Side-chain swaps in a nanobody against an Asp23/Gls24 family protein

The starting design is a 122-residue nanobody modelled against the strands, a helix and adjoining loops of its target, an Asp23/Gls24 family envelope stress response protein from a Eubacteriaceae bacterium.

Target: MYIDAESRYGLIKMSKRMIAKIAAFAAMDSYGLVGLAKKHCGLVELLKREQGSKGVRITQDGDGIIIDLFVIFEFGVKLQTVAENVVEKVRYNVELATDIKVKKINIYVESVRV

Starting nanobody: QVQLQESGGGSVQPGGSLTLSCAASGYGVRLIIMGWFRQAPGKENEGVAAIIISSGSTTYADSVKGRFTISRDNAKDTVYLRMNSLKPEDTAIYYCASLTRDYVTERFKNYWGQGTQVTVSS

Predicted starting complex, target first:
Amino acid sequence: MYIDAESRYGLIKMSKRMIAKIAAFAAMDSYGLVGLAKKHCGLVELLKREQGSKGVRITQDGDGIIIDLFVIFEFGVKLQTVAENVVEKVRYNVELATDIKVKKINIYVESVRV
Amino acid sequence: QVQLQESGGGSVQPGGSLTLSCAASGYGVRLIIMGWFRQAPGKENEGVAAIIISSGSTTYADSVKGRFTISRDNAKDTVYLRMNSLKPEDTAIYYCASLTRDYVTERFKNYWGQGTQVTVSS
């Protein structure tokens, strides 16, 4: 699946998987994040960096994209502080790498670790 | 915005059982996770058990697996910690904790209860 996007190099098609990999790597490089997870038929799988785009969903919204991150939360952590850092790093790296406007980044708690 | 009320603490002999309750009250937020931490004298807080409110998915510390069970009653916004086969090492103040999300701002926030004492001794 592709995103039709306007970049500084003109109109291009970008793979959702490629965008999601960029977002996932940026998120996993963020301080305080335990990991990303994707639910498969009721099972939660912890993502490692080399697993690519799992735990990230990309949706086109007009002239930009919306990024959904499905995270594994460490119980007791101030998630809002972590989320602000993750959002900042993901937006920066995705926009730099793709020249696509990131309109919103949503964080969903998929699982918890104690 | 949110208040957590623990109950059910007390003293038991080793091998005994207790059930803790934590009722959440408040407005303008969605409960995401509820669970329990504990702090024994001279030790750091440790996570005990947590449940994701929407799915019922649970997680336990290794030290309590097989002995403790966390459950929820979403109609009452209440979670329970059933503690079986209690050991002296389980003696601690047990704190209810919650992660919420504000409906309007979408910001996450943590809340903590005041704690309830559990004592396991001969």

Residues are numbered sequentially along each chain, without an antibody numbering scheme. The nanobody's Ile33, Phe37, Ala50 and Ala97 gather around target Phe75, while Ile52 and Thr59 of CDR2 lie beside target Val112. In CDR3, Leu99 and Phe108 cover target Leu79, and Glu106 and Arg107 form salt bridges with target Lys104 and Glu84, respectively. All structures and binding effects here are computed and await experimental confirmation. Each design makes its swaps in the running best, initially the starting nanobody.

1. Swapping arginine 101 to glycine greatly reduces predicted binding. This CDR3 arginine hydrogen-bonds to the backbone of target Ile107, and without it the nanobody cannot be placed reliably. Glycine removes the side chain and adds flexibility, either of which could unsettle the loop.

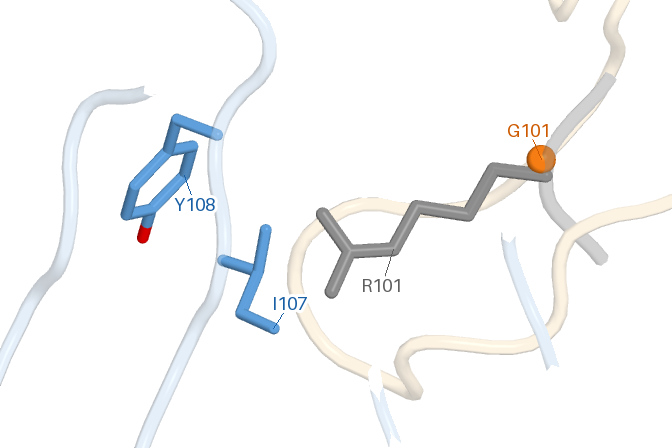
Arginine 101 to glycine, with the old side chain in gray, the new residue in orange, and target Ile107 and Tyr108 in blue. In every panel, a dashed line is a polar contact in that particular model; the text counts only contacts that most of the models share.

2. Alanine 50 to glycine with isoleucine 52 to valine is disfavored by the calculation. In CDR2, Ala50 rests against target Phe75 and Val112, whereas Gly50 only grazes Val114. Val52 keeps target Ser111 but loses Val112, and nanobody Thr59 exchanges its hydrogen bond to that valine for simple contact. Shortening both side chains probably leaves this patch underfilled.

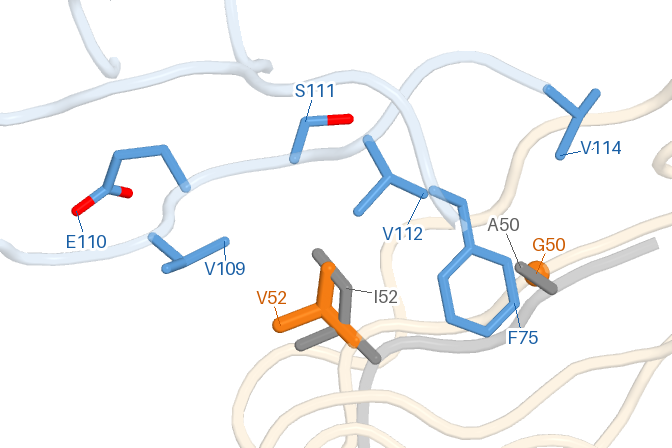
Alanine 50 to glycine and isoleucine 52 to valine, near target Phe75, Ser111, Val112 and Val114.

3. Changing phenylalanine 108 to isoleucine is predicted to destabilize the complex severely. The CDR3 ring lies against target Leu79, Gln80 and Ile107, while the variant has no dependable placement. Hydrophobicity alone seems insufficient, perhaps because a shorter, branched side chain cannot span this surface.

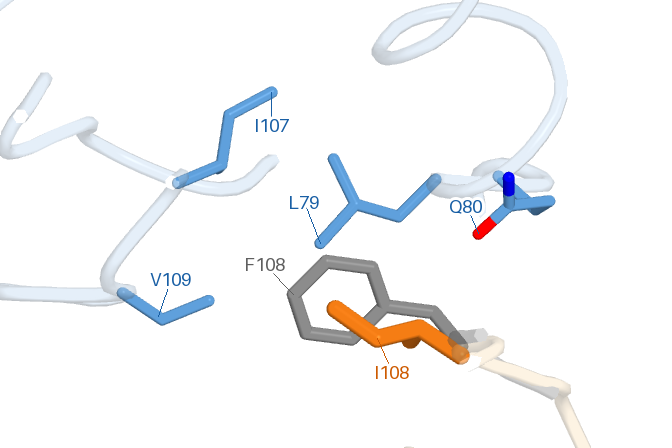
Phenylalanine 108 to isoleucine, overlaid on the earlier pose beside target Leu79, Gln80 and Ile107.

4. With phenylalanine 108 to tryptophan, predicted binding is essentially unchanged, and the swap is not kept. Tryptophan preserves the contacts with target Leu79, Gln80 and Ile107, suggesting that another aromatic ring can serve. Nanobody Ile32 loses target Val109, and Arg101 loses its bond to target Ile107, so that bond alone may not explain design 1.

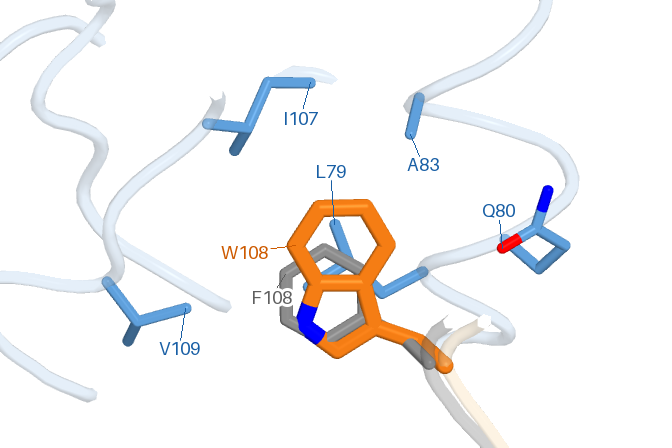
Phenylalanine 108 to tryptophan, beside target Leu79, Gln80 and Ile107.

5. Isoleucine 52 to valine with asparagine 110 to aspartate improves predicted binding, and both swaps enter the running best. Asn110 in CDR3 hydrogen-bonds to the backbone of target Val77; Asp110 instead contacts target Leu79 and Gln80 and bonds to their backbone. A carboxylate may suit the exposed amide groups at this start of a helix. Val52 trades target Val112 for Val109, and nanobody Phe37 gains target Val77. Neither swap is tested alone, so the credit cannot be divided.

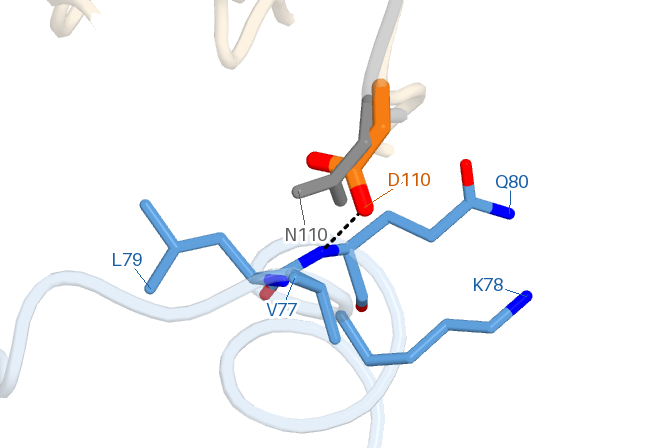
Asparagine 110 to aspartate near target Val77, Leu79 and Gln80, with the old nanobody overlaid on the new pose.

6. Valine 52 to lysine with aspartate 110 to methionine is strongly disfavored by the calculation. Lys52 gains a salt bridge to target Glu110 and a hydrogen bond to the backbone of target Val109. Met110 touches target Phe75 and Leu79 but lacks the aspartate's side-chain bonds. The nanobody shifts, and its Thr59 loses the bond to target Val112, so the new contacts may come at the expense of the overall fit.

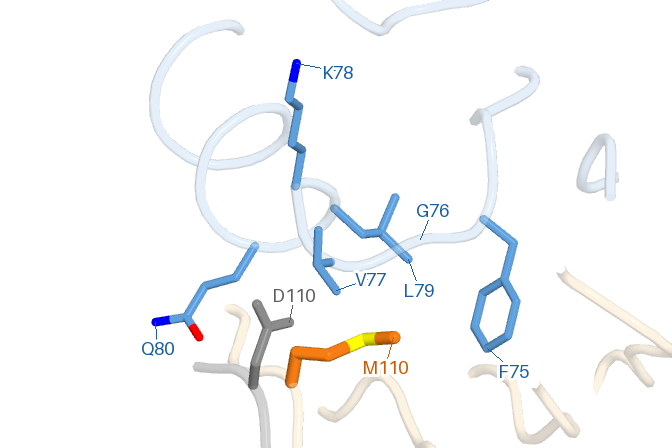
Aspartate 110 to methionine, beside target Phe75, Leu79 and Gln80.

7. Swapping alanine 50 to tyrosine sharply reduces predicted binding. The alanine's methyl group sits against target Phe75, and no trustworthy arrangement emerges with tyrosine. A large ring probably overcrowds this spot.

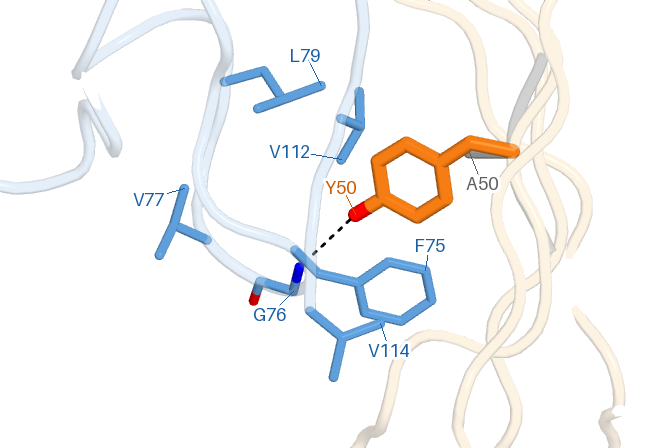
Alanine 50 to tyrosine, near target Phe75, Val112 and Val114.

8. Serine 57 to lysine is predicted to stabilize the complex and joins the running best. Ser57 in CDR2 only brushes target Glu110 and Ser111, whereas Lys57 lies against Ser111, and nanobody Ala50 regains target Val112. The longer side chain plausibly extends the interface. Its charge may also suit target Glu110, although no salt bridge appears.

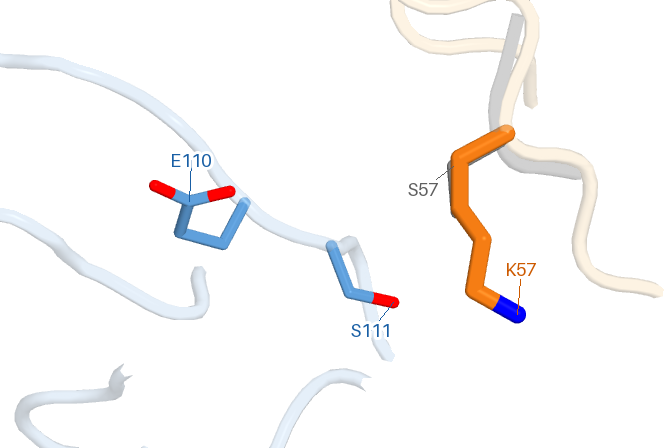
Serine 57 to lysine, beside target Glu110 and Ser111.

9. Combining isoleucine 33 to aspartate with lysine 57 to tyrosine greatly reduces predicted binding. Ile33 in CDR1 contacts target Phe75, Val109 and Val112, and Lys57 meets target Ser111; the variant's position is uncertain. Burying a charge among hydrophobic residues is a likely cost, though the tyrosine may contribute.

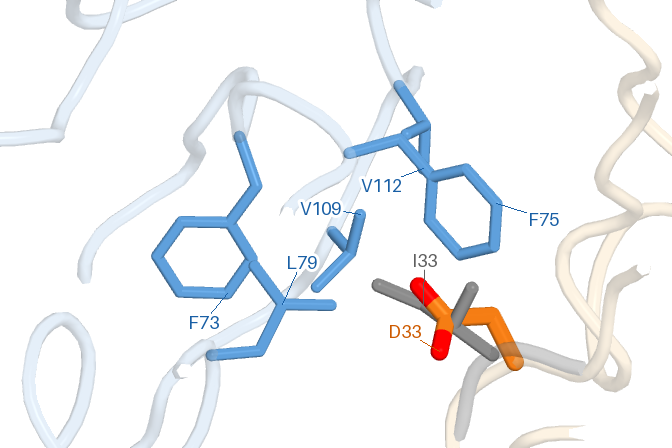
Isoleucine 33 to aspartate, overlaid on the earlier pose near target Phe75, Val109 and Val112.

10. Valine 52 to leucine with threonine 59 to tryptophan is predicted to be strongly destabilizing. Val52 touches target Ser111, while Thr59 contacts target Val112 and Val114 and bonds to the Val112 backbone. No reliable complex results. Tryptophan removes the hydroxyl, and either larger side chain could crowd the target strand.

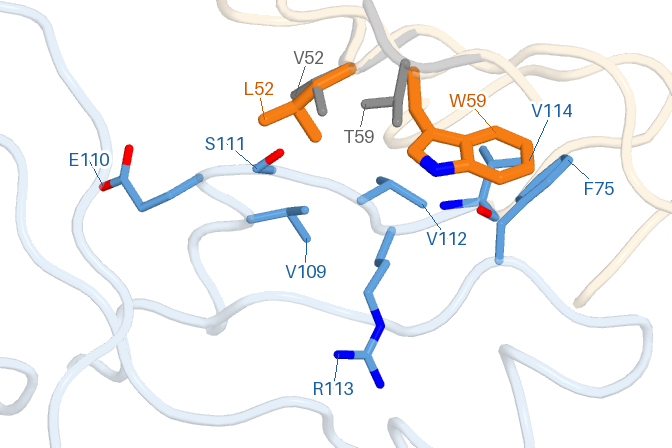
Valine 52 to leucine and threonine 59 to tryptophan, overlaid on the earlier pose near target Ser111, Val112 and Val114.

11. Phenylalanine 108 to glycine is heavily disfavored by the calculation. In the running best, Phe108 now sits against target Ala83, Glu84 and Ile107, with its backbone bonded to Glu84. The glycine variant cannot be positioned with confidence, consistent with the ring anchoring CDR3 between helix and strand.

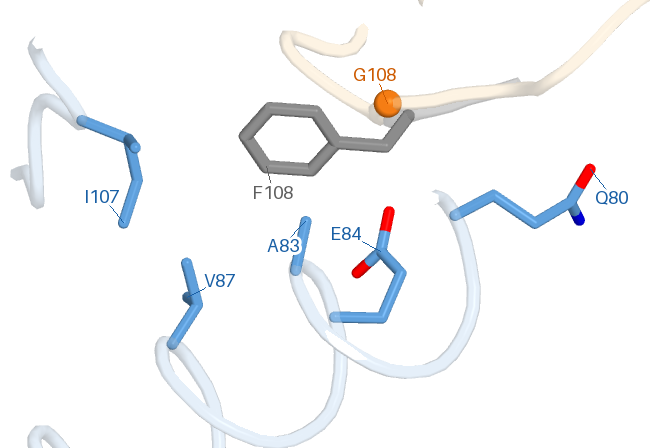
Phenylalanine 108 to glycine, overlaid on the earlier pose beside target Ala83, Glu84 and Ile107.

12. With arginine 101 to isoleucine and phenylalanine 108 to arginine, predicted binding falls steeply. Arg101 now bonds to the backbone of target Ile105, which an isoleucine side chain cannot do, and Arg108 would bring charge into the ring's site near target Ile107. Either could be responsible, and the variant yields no credible contacts to distinguish them.

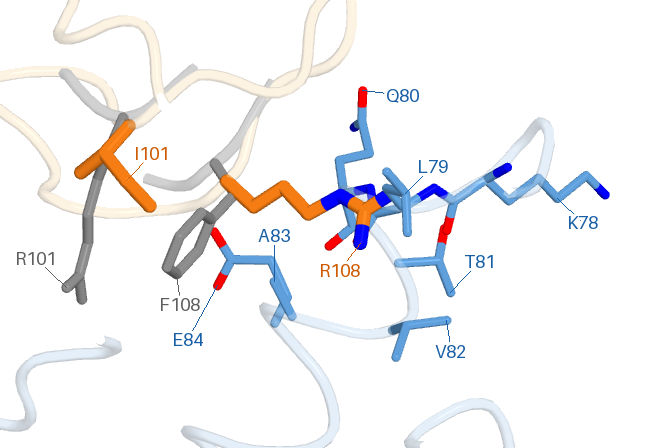
Arginine 101 to isoleucine and phenylalanine 108 to arginine, overlaid on the earlier pose with target Lys78 through Glu84.

13. Arginine 101 to glutamine with glutamate 106 to glycine is predicted to destabilize the complex greatly. Neither new residue holds a lasting contact, so the bond to target Ile105 and the salt bridge to target Lys104 disappear. Nanobody Arg107 and Phe108 also lose their polar links to target Glu84, suggesting a disturbance across CDR3.

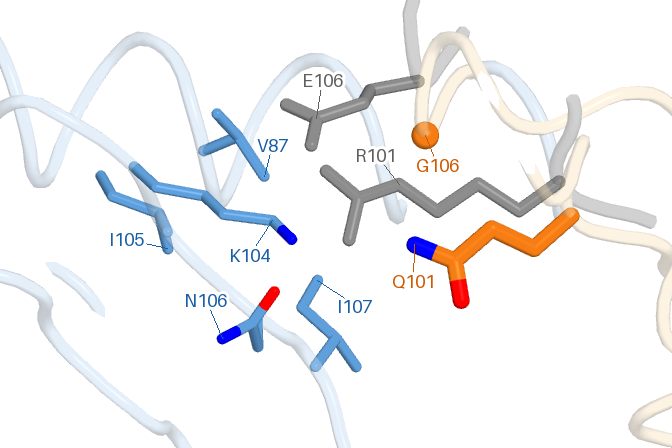
Arginine 101 to glutamine and glutamate 106 to glycine, near target Lys104 and Ile105.

14. Pairing lysine 57 to isoleucine with lysine 109 to leucine reduces predicted binding. Ile57 only skims target Val44, Glu110 and Ser111, giving up the lysine's firmer contact, while CDR3 position 109 stays marginal to target Gln80. Nanobody Ala50 also loses target Val112. The contacts point toward position 57, but the swaps are not separated.

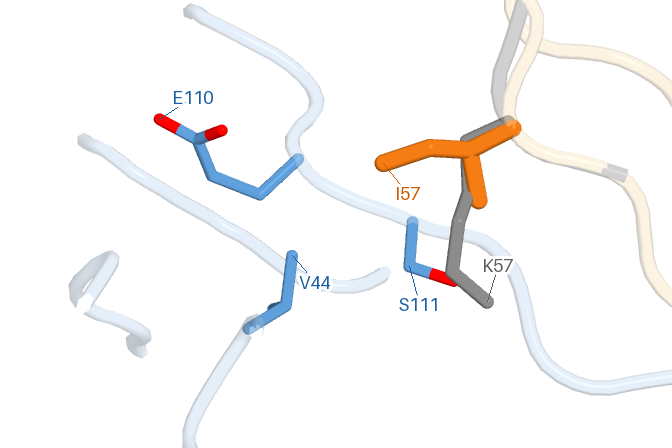
Lysine 57 to isoleucine, near target Val44, Glu110 and Ser111.

15. Glycine 35 to tyrosine with aspartate 110 to leucine is strongly disfavored by the calculation. Gly35 in CDR1 hardly reaches target Phe75, whereas Tyr35 contacts both Phe75 and Leu79. However, nanobody Ile33, Ala50 and Leu99 lose target Phe75, Val112 and Phe73, respectively, as though the ring displaces its neighbors. Leu110 meets target Val77 but gives up the aspartate's side-chain bonds.

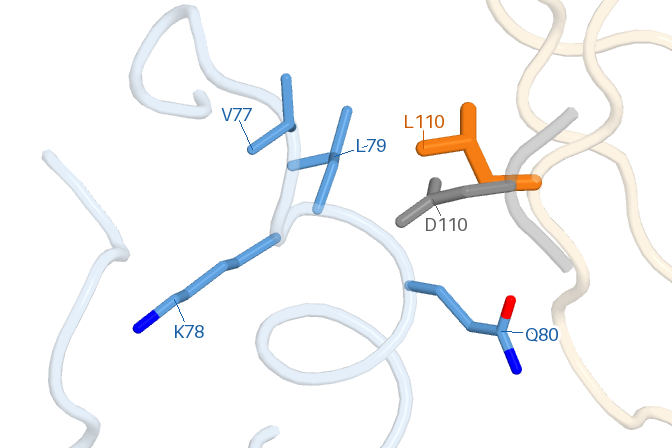
Aspartate 110 to leucine, beside target Val77, Leu79 and Gln80.

16. Isoleucine 33 to valine with alanine 50 to isoleucine sharply reduces predicted binding. Both original residues contact target Phe75 and Val112, and the variant finds no well-defined position. Trimming one side chain apparently does not make room for enlarging the other.

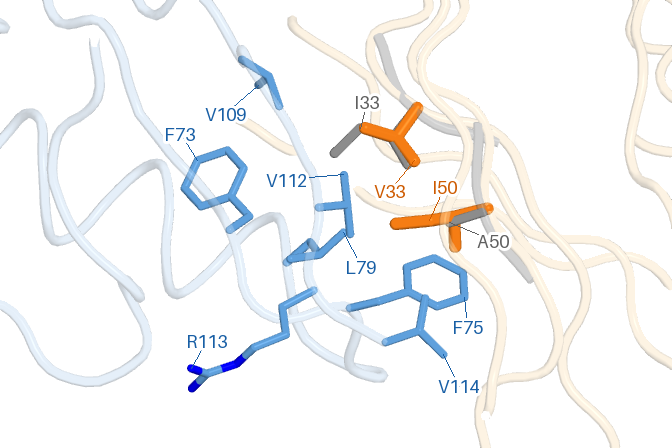
Isoleucine 33 to valine and alanine 50 to isoleucine, overlaid on the earlier pose near target Phe75 and Val112.

17. Aspartate 102 to serine with aspartate 110 to leucine is favored by the calculation and becomes the running best. Leu110 replaces the aspartate's side-chain bonds with hydrophobic contact against target Val77 and Leu79, while its backbone still bonds to target Gln80. CDR3 position 102 has no persistent target contact before or after, so contacts cannot explain any part it plays. The result suggests that Tyr35 is the liability in design 15, although leucine is never tested alone.

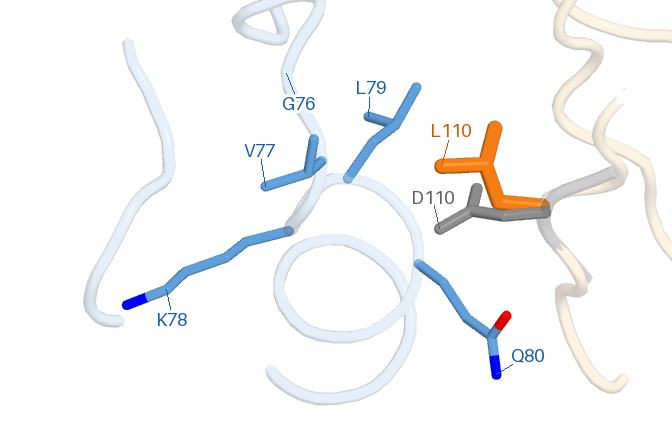
Aspartate 110 to leucine, beside target Gly76 through Gln80.

18. Leucine 99 to isoleucine with lysine 109 to arginine is predicted to destabilize the complex severely. Ile99 keeps target Leu79 but moves from Phe73 to Phe75, and Arg109 loses the lysine's faint contact with target Gln80. Nanobody Val52, Phe108 and Leu110 lose target Val109, Val87 and Leu79, respectively. Altered branching at position 99 may disturb the surrounding fit, though the arginine could contribute.

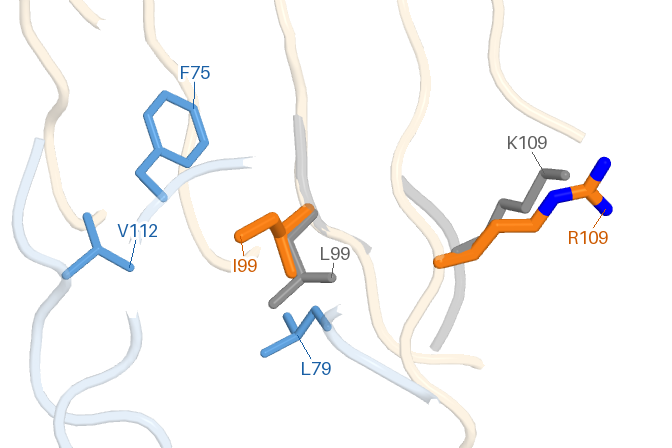
Leucine 99 to isoleucine and lysine 109 to arginine near target Phe75 and Leu79, with the old nanobody overlaid on the new pose.

19. With valine 52 to alanine and serine 55 to aspartate, predicted binding is greatly reduced. Val52 rests on target Val109, while Ser55 in CDR2 has no regular partner, and the variant's placement is unresolved. Lost hydrophobic contact or repulsion from target Glu110 could account for this.

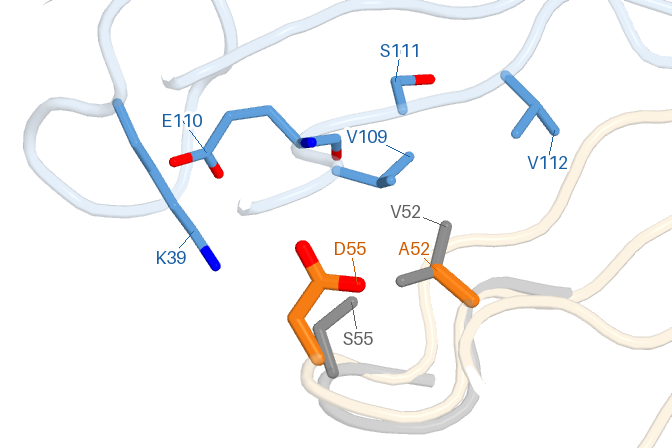
Valine 52 to alanine and serine 55 to aspartate, overlaid on the earlier pose near target Lys39, Val109 and Glu110.

The overall best is design 17, with a confidently modelled interface and predicted binding far better than at the start. It carries isoleucine 52 to valine, serine 57 to lysine, aspartate 102 to serine and asparagine 110 to leucine.

Final nanobody: QVQLQESGGGSVQPGGSLTLSCAASGYGVRLIIMGWFRQAPGKENEGVAAIVISSGKTTYADSVKGRFTISRDNAKDTVYLRMNSLKPEDTAIYYCASLTRSYVTERFKLYWGQGTQVTVSS

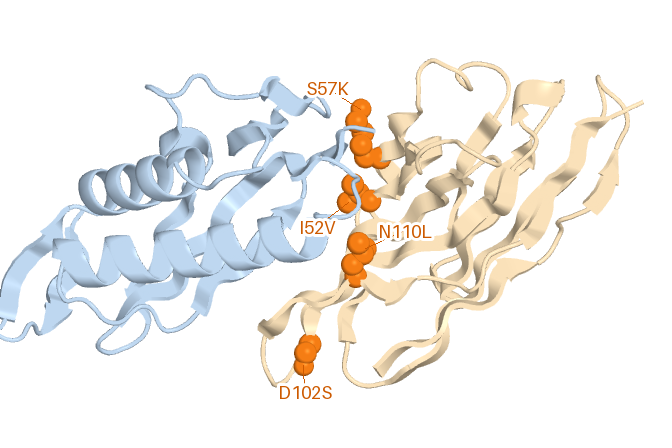
The final complex, with the target in pale blue, the nanobody in pale orange, and side chains that differ from the start as orange spheres.

Against this target, the predictions favor a closely fitted hydrophobic surface over target Phe73, Phe75, Leu79, Val109 and Val112, supplied by nanobody Ile33, Phe37, Val52 and Leu99, with small residues at positions 35 and 50. They favor an aromatic ring at nanobody position 108, between the target's helix and Ile107. At nanobody position 110, both an aspartate bonded to the helix backbone and a leucine against target Val77 and Leu79 appear in improved designs. Around this core, the preferred nanobody keeps Thr59 and Arg101 bonded to the target backbone, Arg107 paired with target Glu84, and Lys57 reaching target Ser111.

The predictions disfavor designs that add bulk or charge around target Phe75, remove the ring at nanobody position 108, or strip the polar contacts of CDR3. Many of these preferences rest on paired swaps, but together they suggest that side-chain shape matters alongside hydrophobicity, and that a new contact is of little use if it displaces those around it.